A binder for this glutaredoxin, from an unclassified member of the Caudoviricetes, faced a chemically mixed surface. The site consisted largely of loops, where aromatic and aliphatic side chains needing nonpolar cover lay among charged groups and backbone needing polar partners. The binder was a 118-residue nanobody. All structures and binding outcomes described here were computational predictions, and none was measured.

Target sequence: MIKTFYTVYTTSAFECPYCKIALDLLRVYGVDFIVKDINIDAGAREEFLAAGHTKVPQCYREDVLIGGSDKLKEHLRMTLVGAQNEAEIERKTKF

Starting nanobody: QVQLVETGGGLVQPGGSLKLSCAASGSISSLDYMGWYRQAPGKQRELVATMKRDGTTRSEDSVKGRFTISRDNAKNTVYLQMNSLKPEDTAVYYCNAAEEDYGYTLYWGQGTQVTVSS

Residues were numbered sequentially along each chain, without an antibody numbering scheme. At the start, the nanobody's CDR3 formed backbone hydrogen bonds from Y104 to target V56 and from L106 to target T54, while its Y33, A98, Y104 and L106 gathered around target F14. Each mutant was built on, and compared with, the best design so far, called the working design.

Y33E/E100Q reduced predicted binding. Y33 in CDR1 had rested against target F14, and E100 in CDR3 had hydrogen-bonded to target Y18. The mutant could not be placed reliably on the target, although a carboxylate would plausibly be a poor neighbour for a phenyl ring.

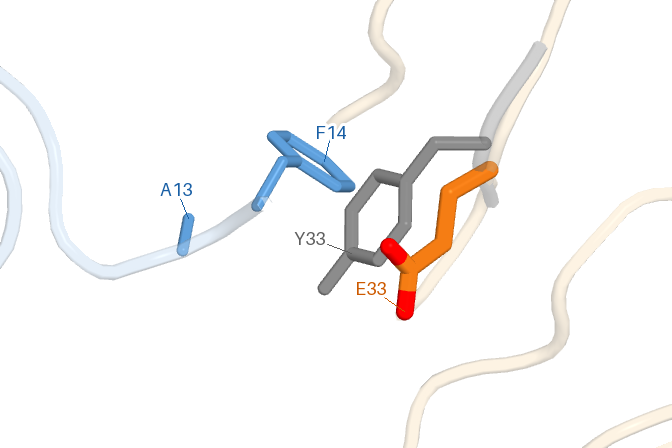
Y33E beside target A13 and F14, with the old side chain in gray, the new one in orange and target residues in blue. Dashes in these pictures mark polar contacts in a single prediction; a bond that most other predictions lack is treated as absent in the text.

The predicted effect of Y102F/L106I was negative. Within CDR3, Y102 had only grazed target K55, whereas L106 lay against target F14, I38 and V56. No dependable complex emerged. Branching next to the backbone may have disturbed the fit at 106, but the two mutations were not separated.

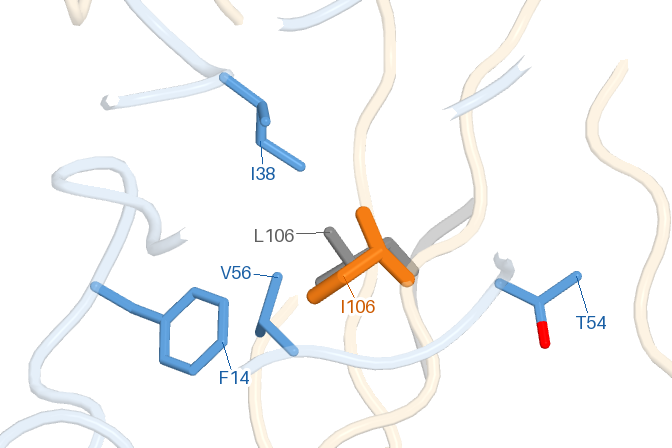
L106I among target F14, I38, T54 and V56.

Y102R/L106F also lowered predicted binding, and the binding mode was again uncertain. An aromatic ring may have been too bulky for the space leucine had filled. The starting sequence remained the working design.

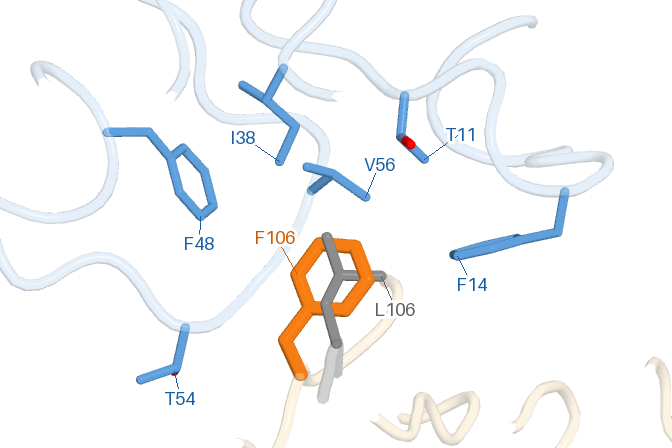
L106F with target T11, F14, I38, F48, T54 and V56.

With T50L/Y102R, predicted binding improved. In CDR2, a threonine that had scarcely reached target A13 became a leucine lying against target F14, while R102 formed a salt bridge with target D70. Either the nonpolar cover or the charge pairing could have helped, and both mutations were carried forward.

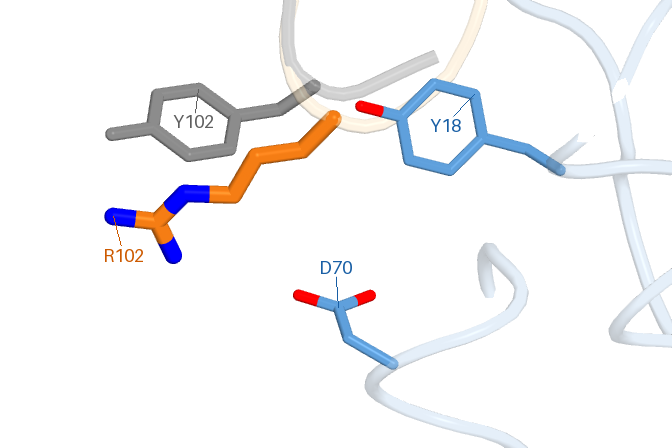
Y102R near target Y18 and D70.

R102H left predicted binding essentially unchanged. Histidine lost the bridge to target D70 and only brushed target Y18, suggesting that the bridge contributed little at this stage. The working design kept arginine.

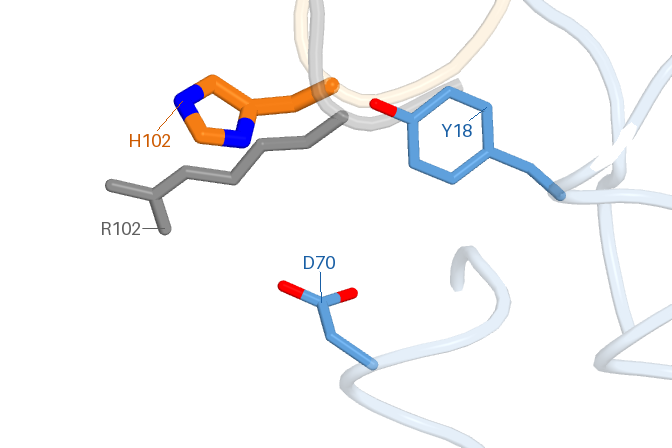
R102H with target Y18 and D70.

Y104L had a large positive predicted effect. The tyrosine had spread across target F14, C16, P17 and Y18; leucine kept only F14 and C16, along with the backbone bond to target V56. Nanobody R102 now packed against and hydrogen-bonded to target Y18 in place of E100, and nanobody N96 reached target F14, although Y33 lost a hydrogen bond to the target E15 backbone. The smaller side chain apparently let its neighbours settle more favourably. This mutant became the working design.

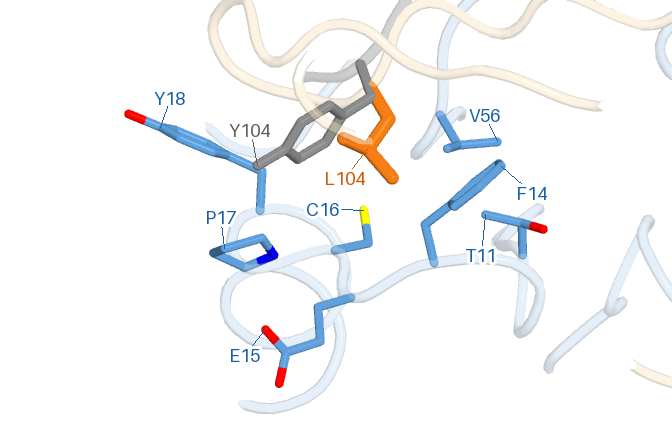
Y104L beside target F14, C16, P17, Y18 and V56.

Predicted binding fell with K52R/R102N. CDR2 position 52 kept its salt bridge to target E15. Asparagine at 102 still touched target Y18 but lost the hydrogen bond to it, and offered target D70 a neutral hydrogen bond instead of a salt bridge. These changes made 102 the likelier cause.

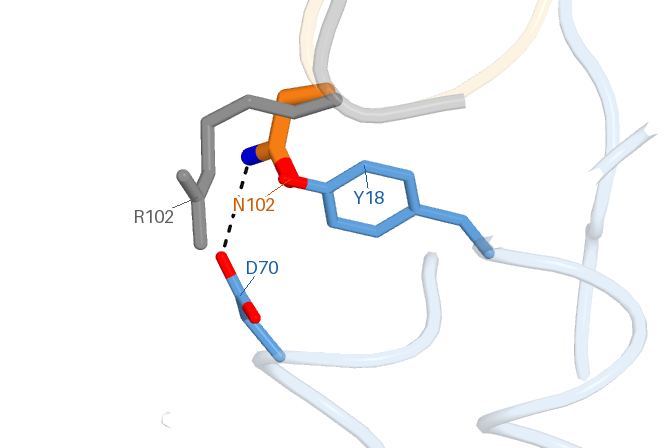
R102N between target Y18 and D70.

R102G/L104Y reduced predicted binding. Glycine gave up arginine's interactions with target Y18 and D70, while tyrosine returned to target P17 and Y18. Nanobody E100 regained target Y18, but N96 lost target F14 and D101 lost its backbone bond to target K55. Much of the earlier rearrangement was thus undone.

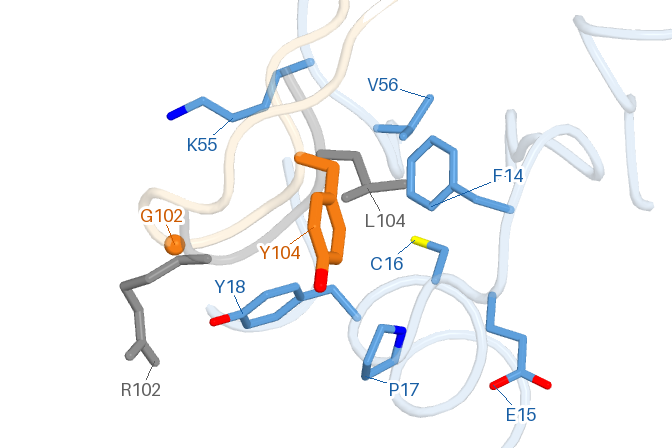
L104Y and R102G with target F14, C16, P17, Y18, K55 and V56.

D101N made no appreciable predicted difference and was not adopted. The amide preserved the backbone hydrogen bond to target K55 but could not form the salt bridge, which therefore seemed dispensable.

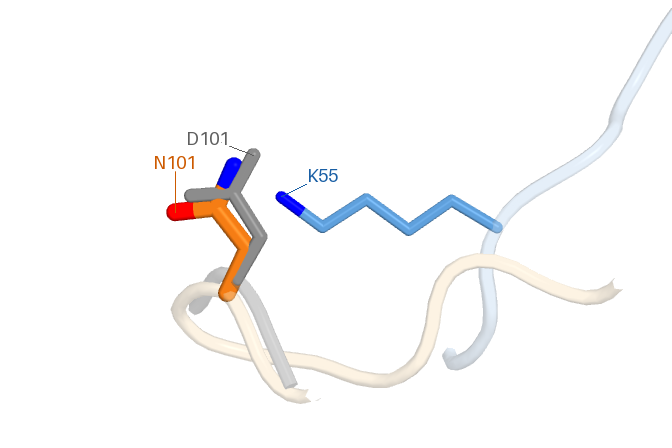
D101N next to target K55.

M34L/G103E reduced predicted binding sharply. CDR1 position 34 lost only a marginal contact with target F14. In CDR3, glycine had lain close to target Y18, K55, V56 and P57; glutamate pressed against K55, and the hydrogen bonds from nanobody D101 to target K55 and from R102 to target Y18 disappeared. A side chain here may have distorted the loop, despite the complementary charge.

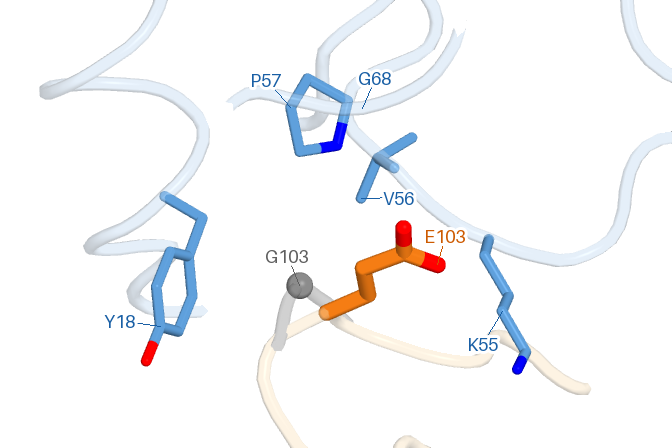
G103E among target Y18, K55, V56, P57 and G68.

Predicted binding was about the same with K52H/T105L. Histidine lost the salt bridge to target E15, while leucine in CDR3 packed against target K55 and nanobody L106 lost target T11. The changes were either minor or offsetting, and neither mutation was kept.

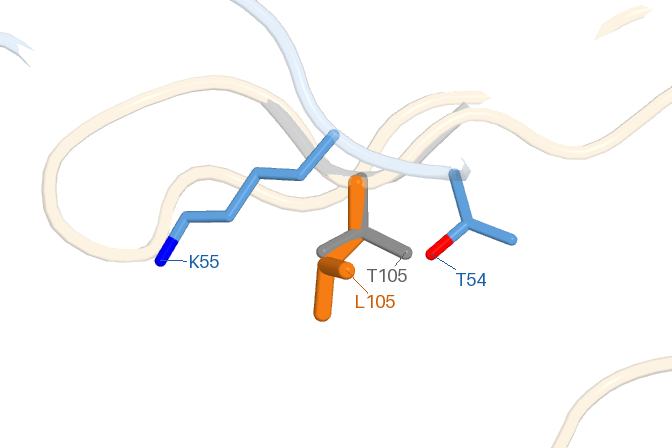
T105L beside target T54 and K55.

R102K/L104I had a strongly negative predicted effect. Both substitutions were conservative, yet no reliable arrangement of the complex was found. Lysine lacks arginine's flat, multiply hydrogen-bonding head, and isoleucine branches beside the backbone that had bonded to target V56; either could have mattered.

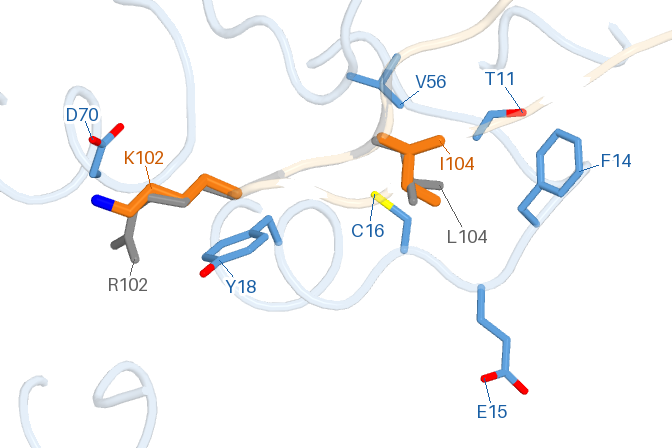
L104I and R102K with target F14, C16, Y18, V56 and D70.

Y33H/D101N improved predicted binding and became the working design. Histidine stayed against target F14, and N101 retained the backbone bond to target K55. Because D101N alone had been neutral in the same background, the gain probably came from H33 or the combination, though the contacts did not reveal why.

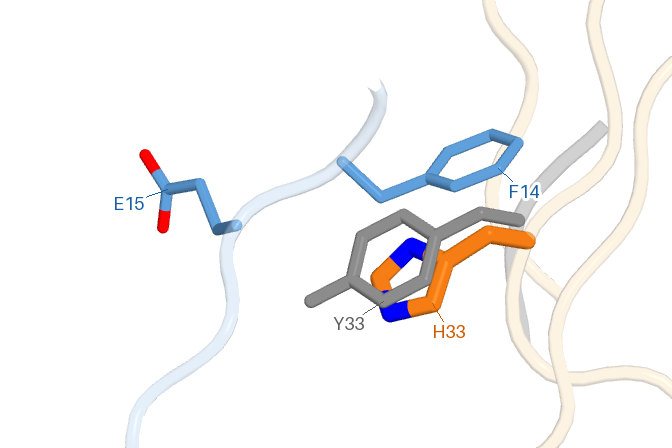
Y33H near target F14 and E15.

A97D/L104Q caused a large drop in predicted binding. In CDR3, A97 had been at the edge of target F14, and L104 had covered target F14 and C16. The mutant's placement was unresolved, but introducing a charge and an amide near this nonpolar patch was plausibly costly.

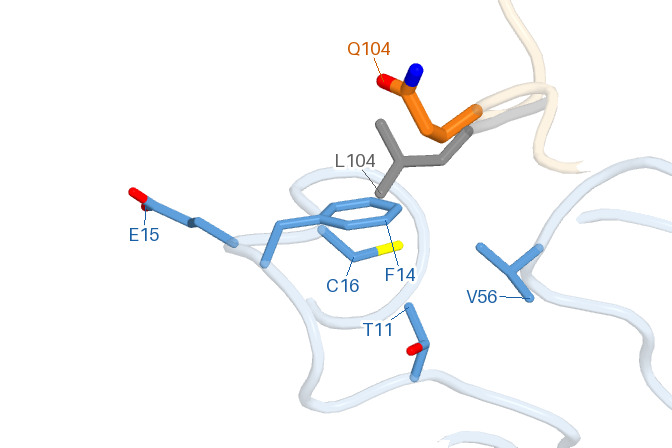
L104Q with target T11, F14, E15, C16 and V56.

The predicted effect of R102M/L104R was likewise strongly negative, and no trustworthy complex was obtained. Methionine could not pair with target D70, and the positive charge had moved to a position that previously supplied hydrophobic packing.

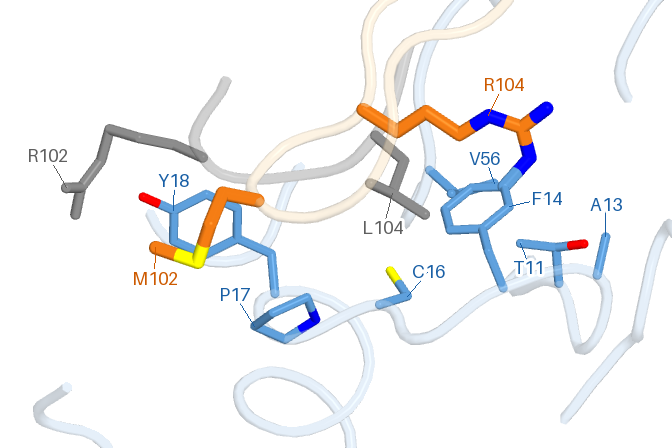
L104R and R102M near target F14, C16, P17, Y18 and V56.

For R102K/L106R, predicted binding was greatly reduced. L106 had sat against target T11 and V56, where a long, charged side chain would probably be hard to accommodate. With no credible binding mode and a second mutation present, this remained an inference.

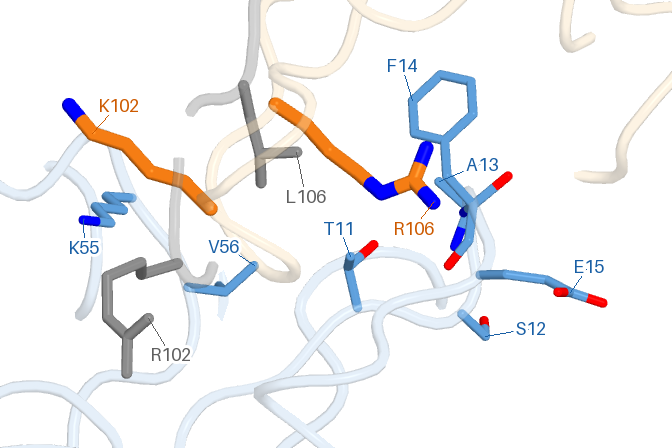
L106R and R102K, overlaid on the earlier design's pose, with target T11, F14, K55 and V56.

R102G/L104Y, now made alongside H33 and N101, lowered predicted binding markedly. Position 102 again lost its hold on target Y18 and D70, while Y104 and E100 occupied Y18. Nanobody N96, L106 and W108 lost target F14, T11 and L49, respectively, suggesting that the disturbance spread across the interface.

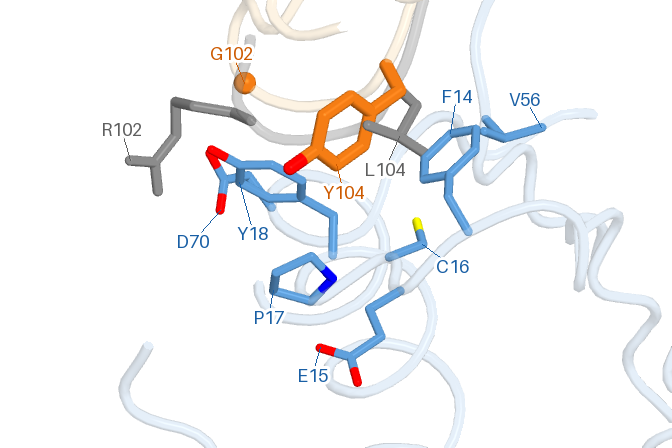
L104Y and R102G with target F14, C16, P17, Y18, V56 and D70.

H33N/R102K reduced predicted binding. Asparagine still contacted target F14, and lysine still lay on target Y18, but both the hydrogen bond to Y18 and the bridge to target D70 were gone. Positive charge alone did not reproduce arginine's contacts, although losing the ring at 33 may also have contributed.

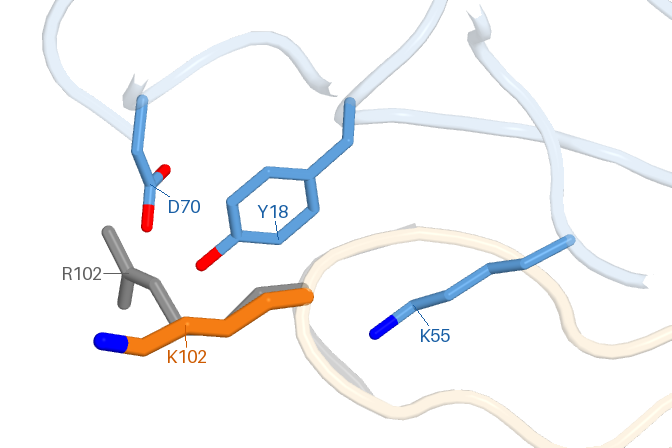
R102K near target Y18, K55 and D70.

L31F/T105I had a positive predicted effect and was retained. CDR1 position 31 made no consistent target contact before or after. Isoleucine at 105 packed against target K55, presumably along its hydrocarbon stem, while nanobody L106 gained target I38 and framework W108 gained target R45. Leucine had also reached K55 without a net benefit, so that contact alone might not explain the gain, and an indirect role for F31 could not be excluded.

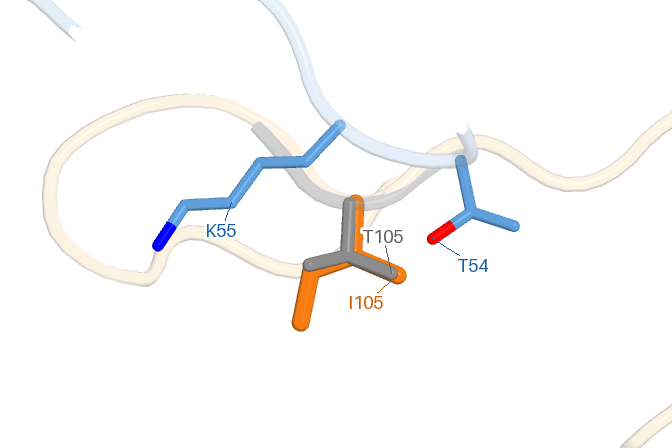
T105I beside target T54 and K55.

This mutant was the best design overall. It carried L31F/Y33H/T50L/D101N/Y102R/Y104L/T105I, and its predicted binding was far better than at the start, with a confidently modelled interface.

Final nanobody: QVQLVETGGGLVQPGGSLKLSCAASGSISSFDHMGWYRQAPGKQRELVALMKRDGTTRSEDSVKGRFTISRDNAKNTVYLQMNSLKPEDTAVYYCNAAEENRGLILYWGQGTQVTVSS

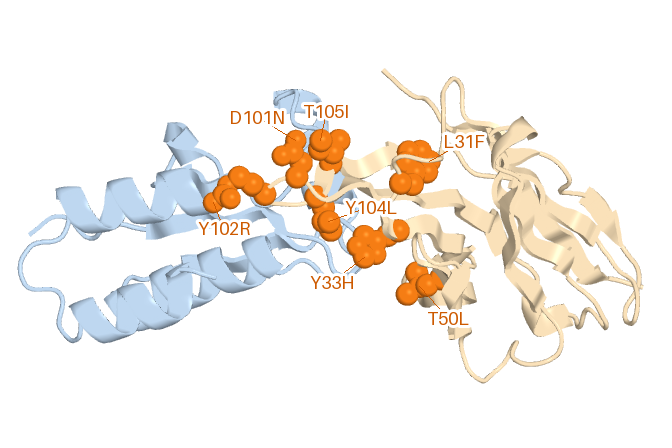
The final complex, with the target in pale blue, the nanobody in pale orange and side chains differing from the start as orange spheres.

Taken together, the predictions favoured a binder that surrounded target F14 with uncharged side chains, here H33, L50, N96 and A98, and anchored CDR3 through backbone hydrogen bonds to target T54, K55 and V56. Leucine at binder position 104, against target C16, had the clearest support. Leucine at 106 covered target T11, I38 and V56, with binder W108 extending the packing to target F48 and L49. In that setting, arginine suited position 102 by engaging both target Y18 and D70, and isoleucine suited 105, whereas 101 needed no charge. The predictions argued against tyrosine at 104 and, less certainly because the mutations came in pairs, against polar or β-branched residues there, replacement of L106, glutamate at 103, and acidic groups beside target F14.